# Fitting a nanobody to a bacterial cofactor biosynthesis protein

A lysine stands at the head of a strand rich in isoleucines, placing a positive charge beside a hydrophobic surface. This site belongs to the target, a bacterial protein containing a dinitrogenase iron-molybdenum cofactor biosynthesis domain. All structures and binding outcomes here were computed, not measured.

Target sequence: MKVGVVLEDEKGLNGDVCAHFGQCKYFLIADIDNDKKKIININIVPNLAQHGGGGCVAVDEILKHNVTHVIAGGMGMGAQQKFLSAAVKVFGCSGKVQTALDNLMKDSLGGIDPCLDHGKGDECH

Starting nanobody: QVQLQESGGGLVQAGGSLRLSCAASGSLIKFMVVGWYRQAPGKEREQVAGINTDGDTYYADSVKGRFTISRDNDTVYLQMNSLKPEDTAVYYCAADFNDDVPEPDDYLYWGQGTQVTVSS

Folding the sequences together gives this model.
Amino acid sequence: MKVGVVLEDEKGLNGDVCAHFGQCKYFLIADIDNDKKKIININIVPNLAQHGGGGCVAVDEILKHNVTHVIAGGMGMGAQQKFLSAAVKVFGCSGKVQTALDNLMKDSLGGIDPCLDHGKGDECH
Amino acid sequence: QVQLQESGGGLVQAGGSLRLSCAASGSLIKFMVVGWYRQAPGKEREQVAGINTDGDTYYADSVKGRFTISRDNDTVYLQMNSLKPEDTAVYYCAADFNDDVPEPDDYLYWGQGTQVTVSS
């Protein structure tokens, strides 16, 4: 299982999940052995989304890392649709990255909410 | 693959001190729980100290008060003071990305070990 987590900062596993999928500068890519419920490896990569597109461009960037699951605090509906079309599962979680990954491994995360109150920045275009 | 590298082993007289160091490839040690283990000939491997990513520490009773585990972003250290001949062993660094202190067979990554020899 390969999990992409949007990062609030450069602190990786020691940091927080970013609230806005399309606005975050970094992804954490975790390789997880789901049978052992263990993190095998991590990689911190820049979100190379540049001008335009917002969340949709960020989807294309994270998909380059062959993720099967994504965790974010919030995500616009356009980005959610793009992940659905790529057969990538999307989960909502705020707070610590390590807690979010632990909860994912325990099947304790729900689906991500539409950004009803703050998600306009995650729209495709 | 994470690779761990120990350093700082050697020969020391009883009552002396050594400092062991453990680093991970890709500067990943700062994201890992780390344990120091030792194995003397004919004995089972035992954990002597551990440190999590928050800096909480564990010590075996046999080394408490003599050994200190610490960390910075790039390295985990084991300061060994008041060394005894009974401390003679190969010392291993073990690391894992999980924040629990795993059992020895649950650690994903192990260094190759460094010899510590305490002469009387």

Numbering runs sequentially along each chain, without an antibody scheme. The binder's CDR3 loop lay along target residues Lys38 to Ile42, while CDR1 met Ile42, Ile44 and the loop from Lys11 to Asn14. Substitutions were made in the binder, always on the running best.

## Design 1: Phe97Glu and Asp99Glu

In CDR3, Phe97 rested against target Ile39, Ile40, Asn41 and Ile42, while Asp99 grazed target Gln98. The variant behaved as a severely compromised binder in the prediction. No reliable pose emerged. A carboxylate probably suited the isoleucines poorly, though the two substitutions were not separated.

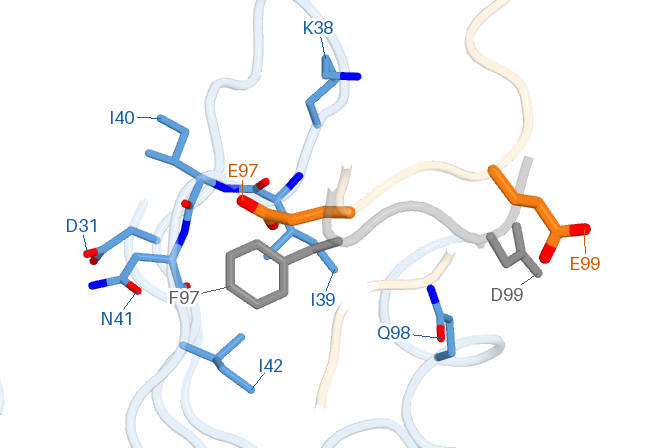
Phe97Glu and Asp99Glu on the earlier pose near target Lys38 to Ile42 and Gln98, with old side chains gray, new ones orange and target residues blue. Only one of the repeated predictions is pictured each time, with dashes for its possible hydrogen bonds; the text counts only contacts that most of the models share.

## Design 2: Phe97His

Here only Phe97, the ring against the target strand, changed. The binder bearing histidine was predicted to underperform the running best by a wide margin. It could not be placed confidently, suggesting that a smaller, more polar ring could not replace phenylalanine's hydrophobic face.

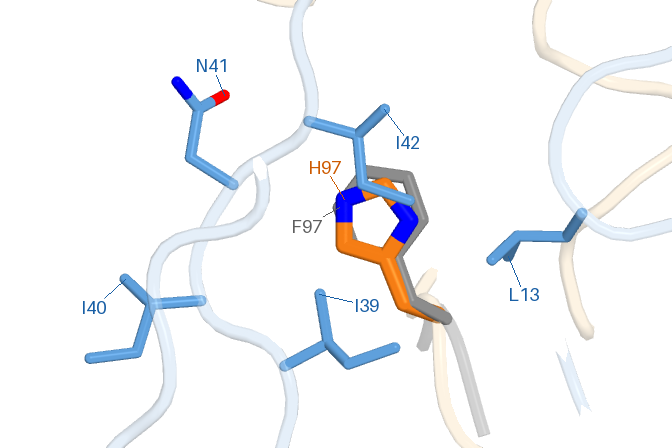
Phe97His beside target Leu13 and Ile39 to Ile42.

## Design 3: Phe31Tyr, Phe97Gly and Tyr109Trp

Phe31 in CDR1 touched target Lys11 to Asn14, Ile42 and Ile44. In CDR3, Phe97 covered the strand and Tyr109 hydrogen-bonded to the target's Ile40 backbone. Predicted binding strength seemed far lower than for the running best. The pose was unresolved. Removing the Phe97 ring was a plausible cause, but was not isolated.

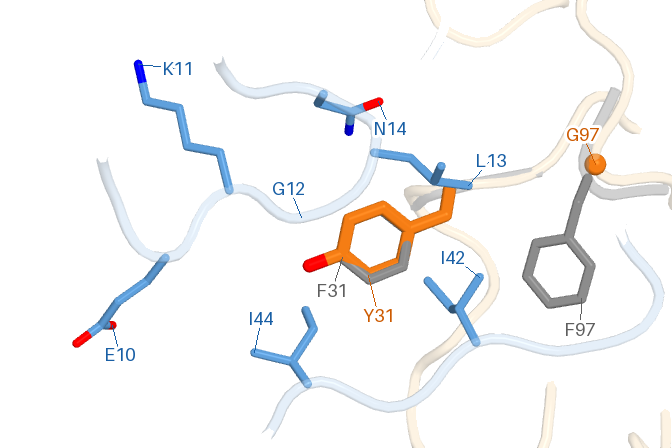
Phe31Tyr and Phe97Gly on the earlier pose, near target Glu10 to Asn14, Ile42 and Ile44.

## Design 4: Tyr109Phe

This substitution removed the hydroxyl from Tyr109, the hydrogen-bond partner of the target's Ile40 backbone. Predicted affinity turned out higher, and this became the running best.

Phe109 now packed against Ile40, as did binder Leu108. Binder Asp96 settled against target Lys38, while Phe31 lost touch with target Lys11 and Asn98 with Lys38. Covering the isoleucine was apparently worth more than bonding to its backbone.

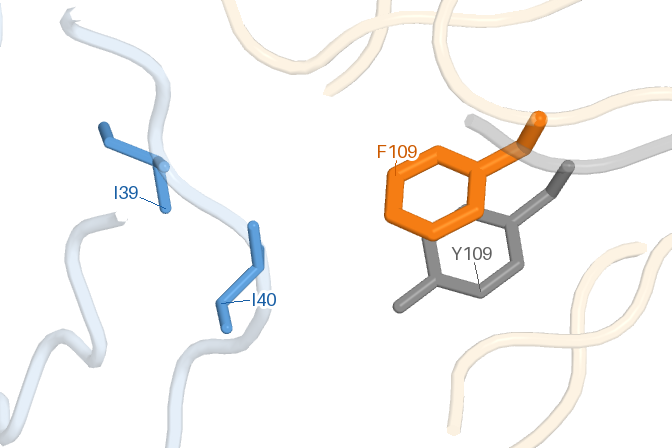
Tyr109Phe beside target Ile39 and Ile40.

## Design 5: Phe31Trp, Phe97Tyr and Asp106Gly

Phe31 lay between the target's loop and strand. Phe97, besides covering the strand, now touched target Leu13 and made a backbone hydrogen bond to Gln98. Asp106 made one to target Lys38. The prediction classed the combination as strongly affinity-reducing. No dependable pose was found. Larger rings may have crowded the interface, or glycine may have loosened CDR3.

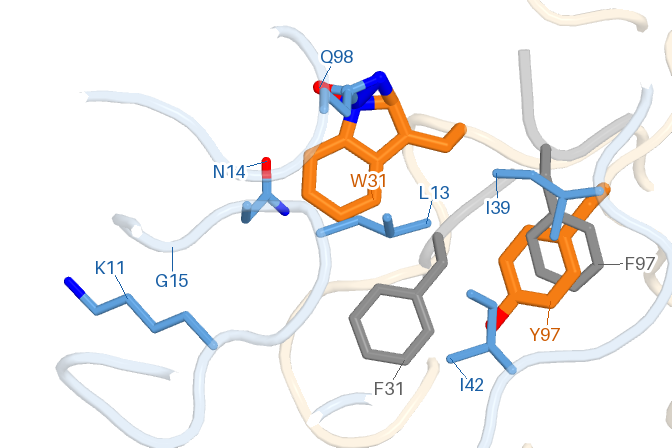
Phe97Tyr and Phe31Trp near target Lys11, Leu13, Asn14, Ile39, Ile42 and Gln98.

## Design 6: Asp96Tyr

Asp96 in CDR3 leaned on target Lys38 and formed a salt bridge with it. With tyrosine, modelled binding deteriorated versus the running best.

Tyr96 made no lasting contact and the pose shifted. Binder Leu28 and Phe31 left target Ile42, and Lys30 lost its bond to Asn14. New contacts, from Phe31 to target Lys11 and from Asn98 to Lys38 and the Ile39 backbone, did not compensate. The charge pair probably helped position the whole binder.

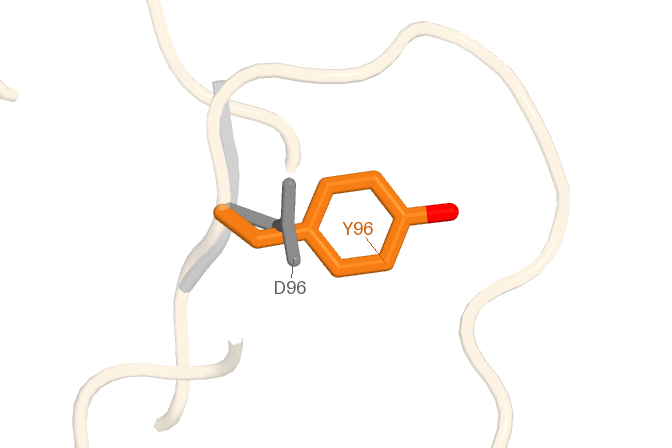
Asp96Tyr, with the old binder laid onto the new pose.

## Design 7: Phe31Tyr

Phe31 contacted target Gly12, Leu13, Asn14, Ile42 and Ile44. The tyrosine variant behaved as a binder equivalent to the running best in the prediction, and was not kept. Tyr31 retained all those partners, so this partly polar surface apparently had room for a hydroxyl.

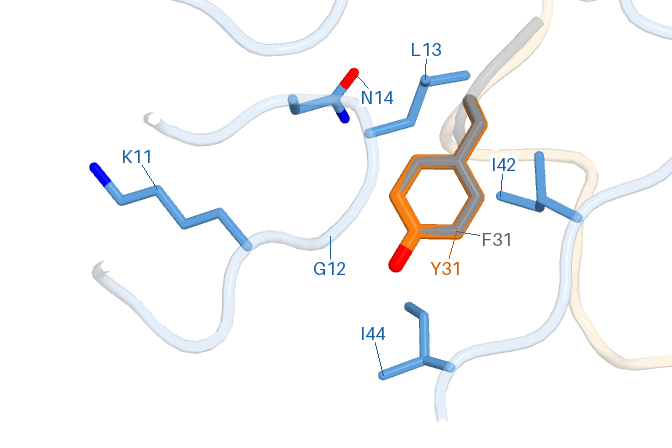
Phe31Tyr beside target Lys11 to Asn14, Ile42 and Ile44.

## Design 8: Val101Thr

Val101 in CDR3 had no stable contact with the target. The binder bearing threonine was predicted to perform like the running best, which stayed in place. The similarly shaped Thr101 also remained clear of the target.

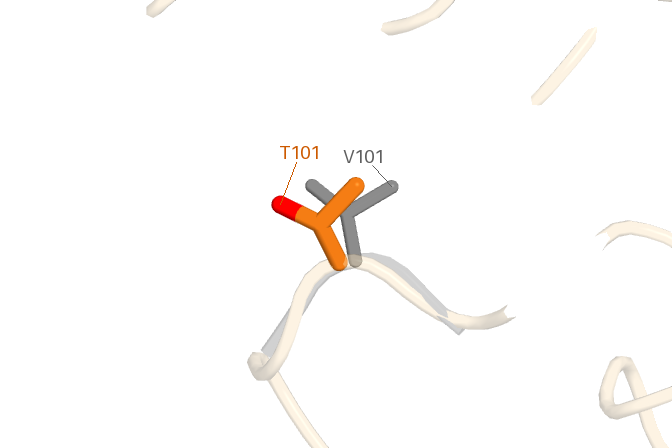
Val101Thr in the binder's CDR3.

## Design 9: Asp56Ser

Asp56 sat in CDR2, outside the interface. Computed binding strength seemed level with the running best, and the substitution was set aside. Serine found no partner either, so the lost charge presumably mattered little.

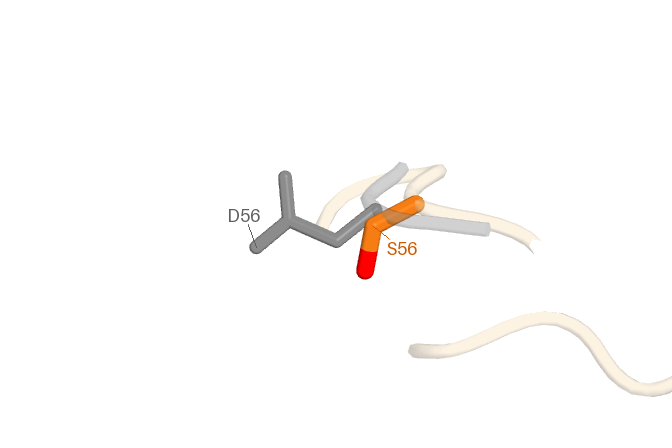
Asp56Ser in the binder's CDR2.

## Design 10: Leu28Ile and Phe109Trp

Leu28 in CDR1 rested on target Ile42, and Phe109 on target Ile40. Predicted affinity turned out much lower. The model gave no trustworthy pose. Both hydrophobic contacts had been reshaped, so this design alone could not implicate either.

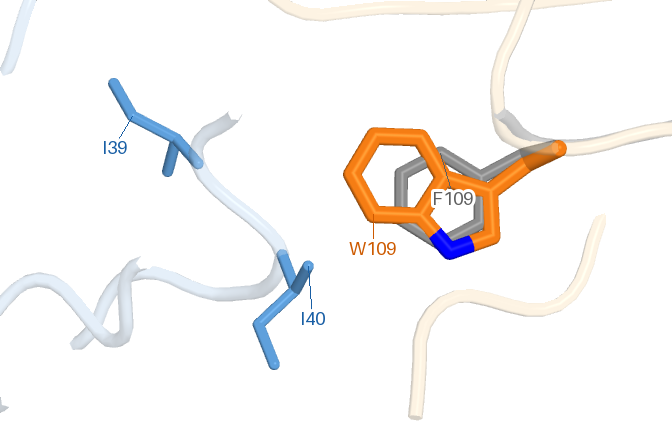
Phe109Trp on the earlier pose, beside target Ile39 and Ile40.

## Design 11: Lys30Pro and Asp99Gly

Lys30 in CDR1 hydrogen-bonded through its backbone to target Asn14, and Asp99 brushed target Gln98. The pair was predicted to be affinity-reducing. Pro30 kept the bond, but Gly99 had no steady partner and binder Phe31 lost target Gly12. Proline restricts a backbone and glycine frees it, so either might have disturbed its loop.

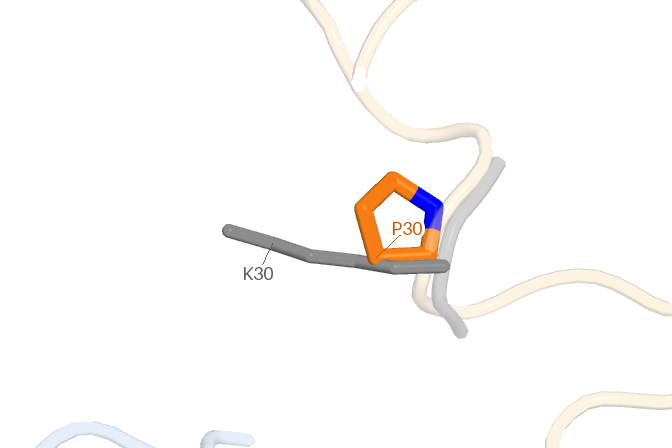
Lys30Pro in the binder's CDR1.

## Design 12: Leu28Ile

Leu28, the side chain against target Ile42, was now replaced alone by its isomer. Modelled binding deteriorated sharply versus the running best. Again no credible pose appeared. Branching nearer the backbone may have spoiled the fit or the shape of CDR1. This substitution could have sufficed to explain design 10, leaving tryptophan's effect unknown.

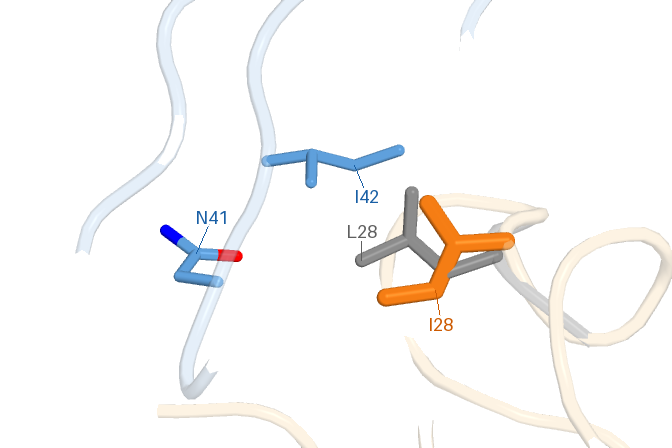
Leu28Ile on the earlier pose, beside target Asn41 and Ile42.

## Design 13: Phe31Tyr, Asp99Gln and Pro104Arg

Phe31 bridged the target's loop and strand, Asp99 just reached target Gln98, and Pro104 in CDR3 had no steady contact. The variant behaved as an improved binder in the prediction, and all three substitutions were carried forward.

Tyr31 kept its contacts, Gln99 had no stable partner, and Arg104 lay near the like-charged target Lys38, normally a liability. However, binder Asp106 gained a salt bridge with Lys38, and Leu108 packed against that lysine. Since Phe31Tyr alone had been neutral, CDR3 may have resettled favorably, but no single substitution could be credited.

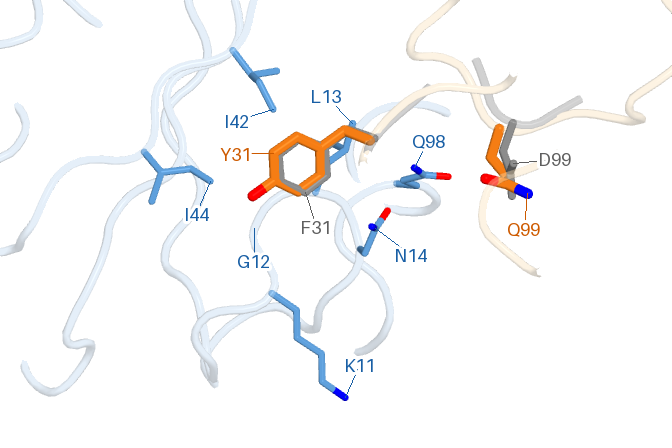
Phe31Tyr and Asp99Gln near target Lys11 to Asn14, Ile42, Ile44 and Gln98.

## Design 14: Lys30Arg

Lys30 held target Asn14 by a backbone hydrogen bond. The binder bearing arginine was predicted to perform like the running best, and lysine stayed. The bond persisted, as it had with proline, consistent with little role for the side chain in it. Binder Leu108 slipped off target Lys38 without evident cost.

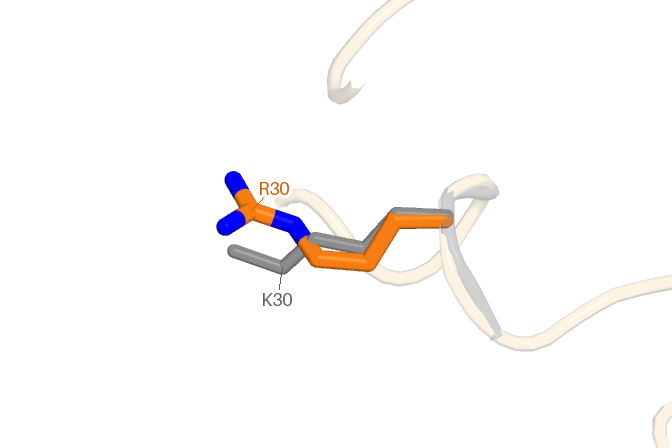
Lys30Arg in the binder's CDR1.

## Design 15: Asp56Ser and Val101Thr

Neither Asp56 nor Val101 had a steady hold on the target. Predicted binding strength for the pair seemed higher than for the running best, and both were kept. Neither new residue engaged the target, although binder Phe97 regained a backbone hydrogen bond to target Gln98. Each had been neutral alone on an earlier running best, and the contacts did not clearly explain the gain.

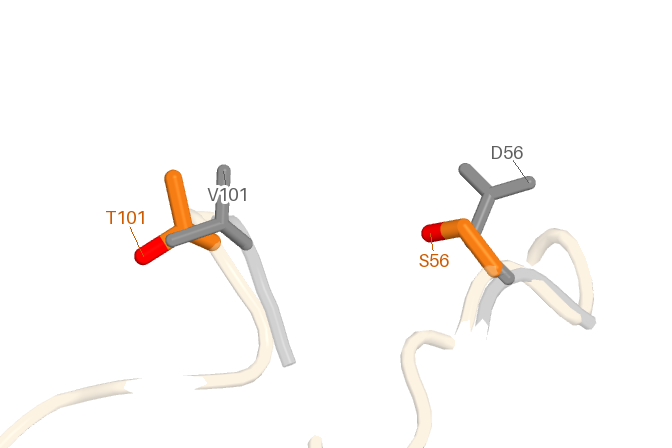
Asp56Ser and Val101Thr in the binder's CDR2 and CDR3.

## Design 16: Asp100Gly

Asp100 in CDR3 had no lasting target partner. Computed affinity with glycine turned out higher, making this the running best. Gly100 made no steady contact either, so any benefit was presumably indirect, perhaps from added flexibility or one less negative charge in an acidic loop.

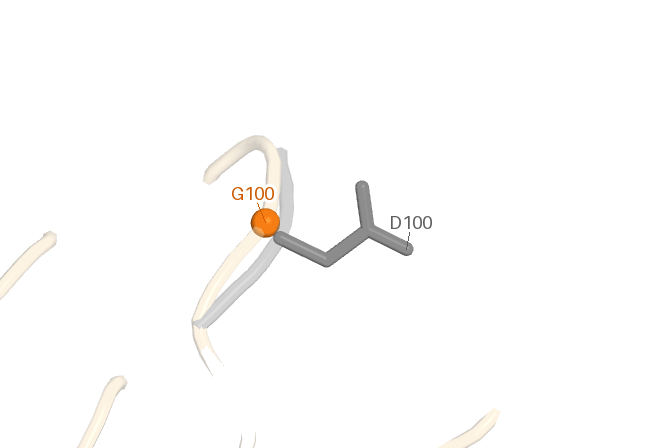
Asp100Gly in the binder's CDR3.

## The resulting nanobody

Design 16 was the best overall, predicted to bind far better than the start, with a confidently modelled interface. It carried Phe31Tyr, Asp56Ser, Asp99Gln, Asp100Gly, Val101Thr, Pro104Arg and Tyr109Phe. In this complex, binder Gln99 rested on target Gln98, while Asn98 touched target Lys38 and hydrogen-bonded to the backbones of Lys37 and Ile39.

Final sequence: QVQLQESGGGLVQAGGSLRLSCAASGSLIKYMVVGWYRQAPGKEREQVAGINTDGSTYYADSVKGRFTISRDNDTVYLQMNSLKPEDTAVYYCAADFNQGTPERDDYLFWGQGTQVTVSS

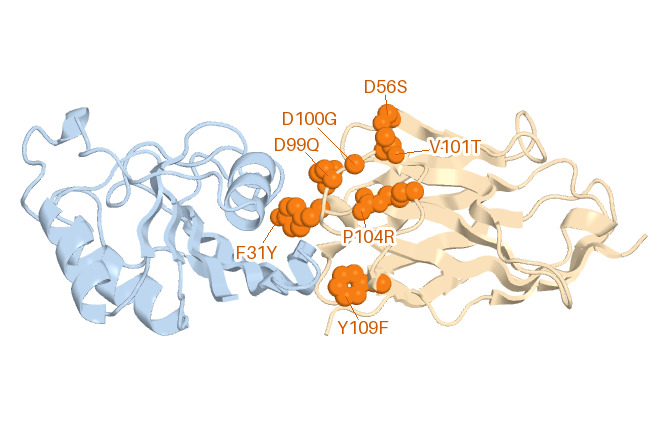
The final complex, with the target pale blue, the binder pale orange and side chains that differ from the start as orange spheres.

## What this target wants

The predictions favored hydrophobic cover for the target's isoleucines: binder Phe97 along Ile39 to Ile42, Leu28 on Ile42, and Leu108 and Phe109 on Ile40. They also favored acidic partners for target Lys38, supplied by Asp96 and Asp106. Against the Gly12 to Asn14 loop, binder position 31 accepted phenylalanine or tyrosine, while position 30 contributed through its backbone.

They argued against isoleucine at 28, tyrosine at 96 and replacing Phe97, although only histidine was tested there alone. Tryptophan at 31 or 109 appeared only in poorly performing combinations, so its own effect remained uncertain. With the anchoring residues intact, the predictions also rewarded some substitutions away from the contacts, particularly in the middle of CDR3.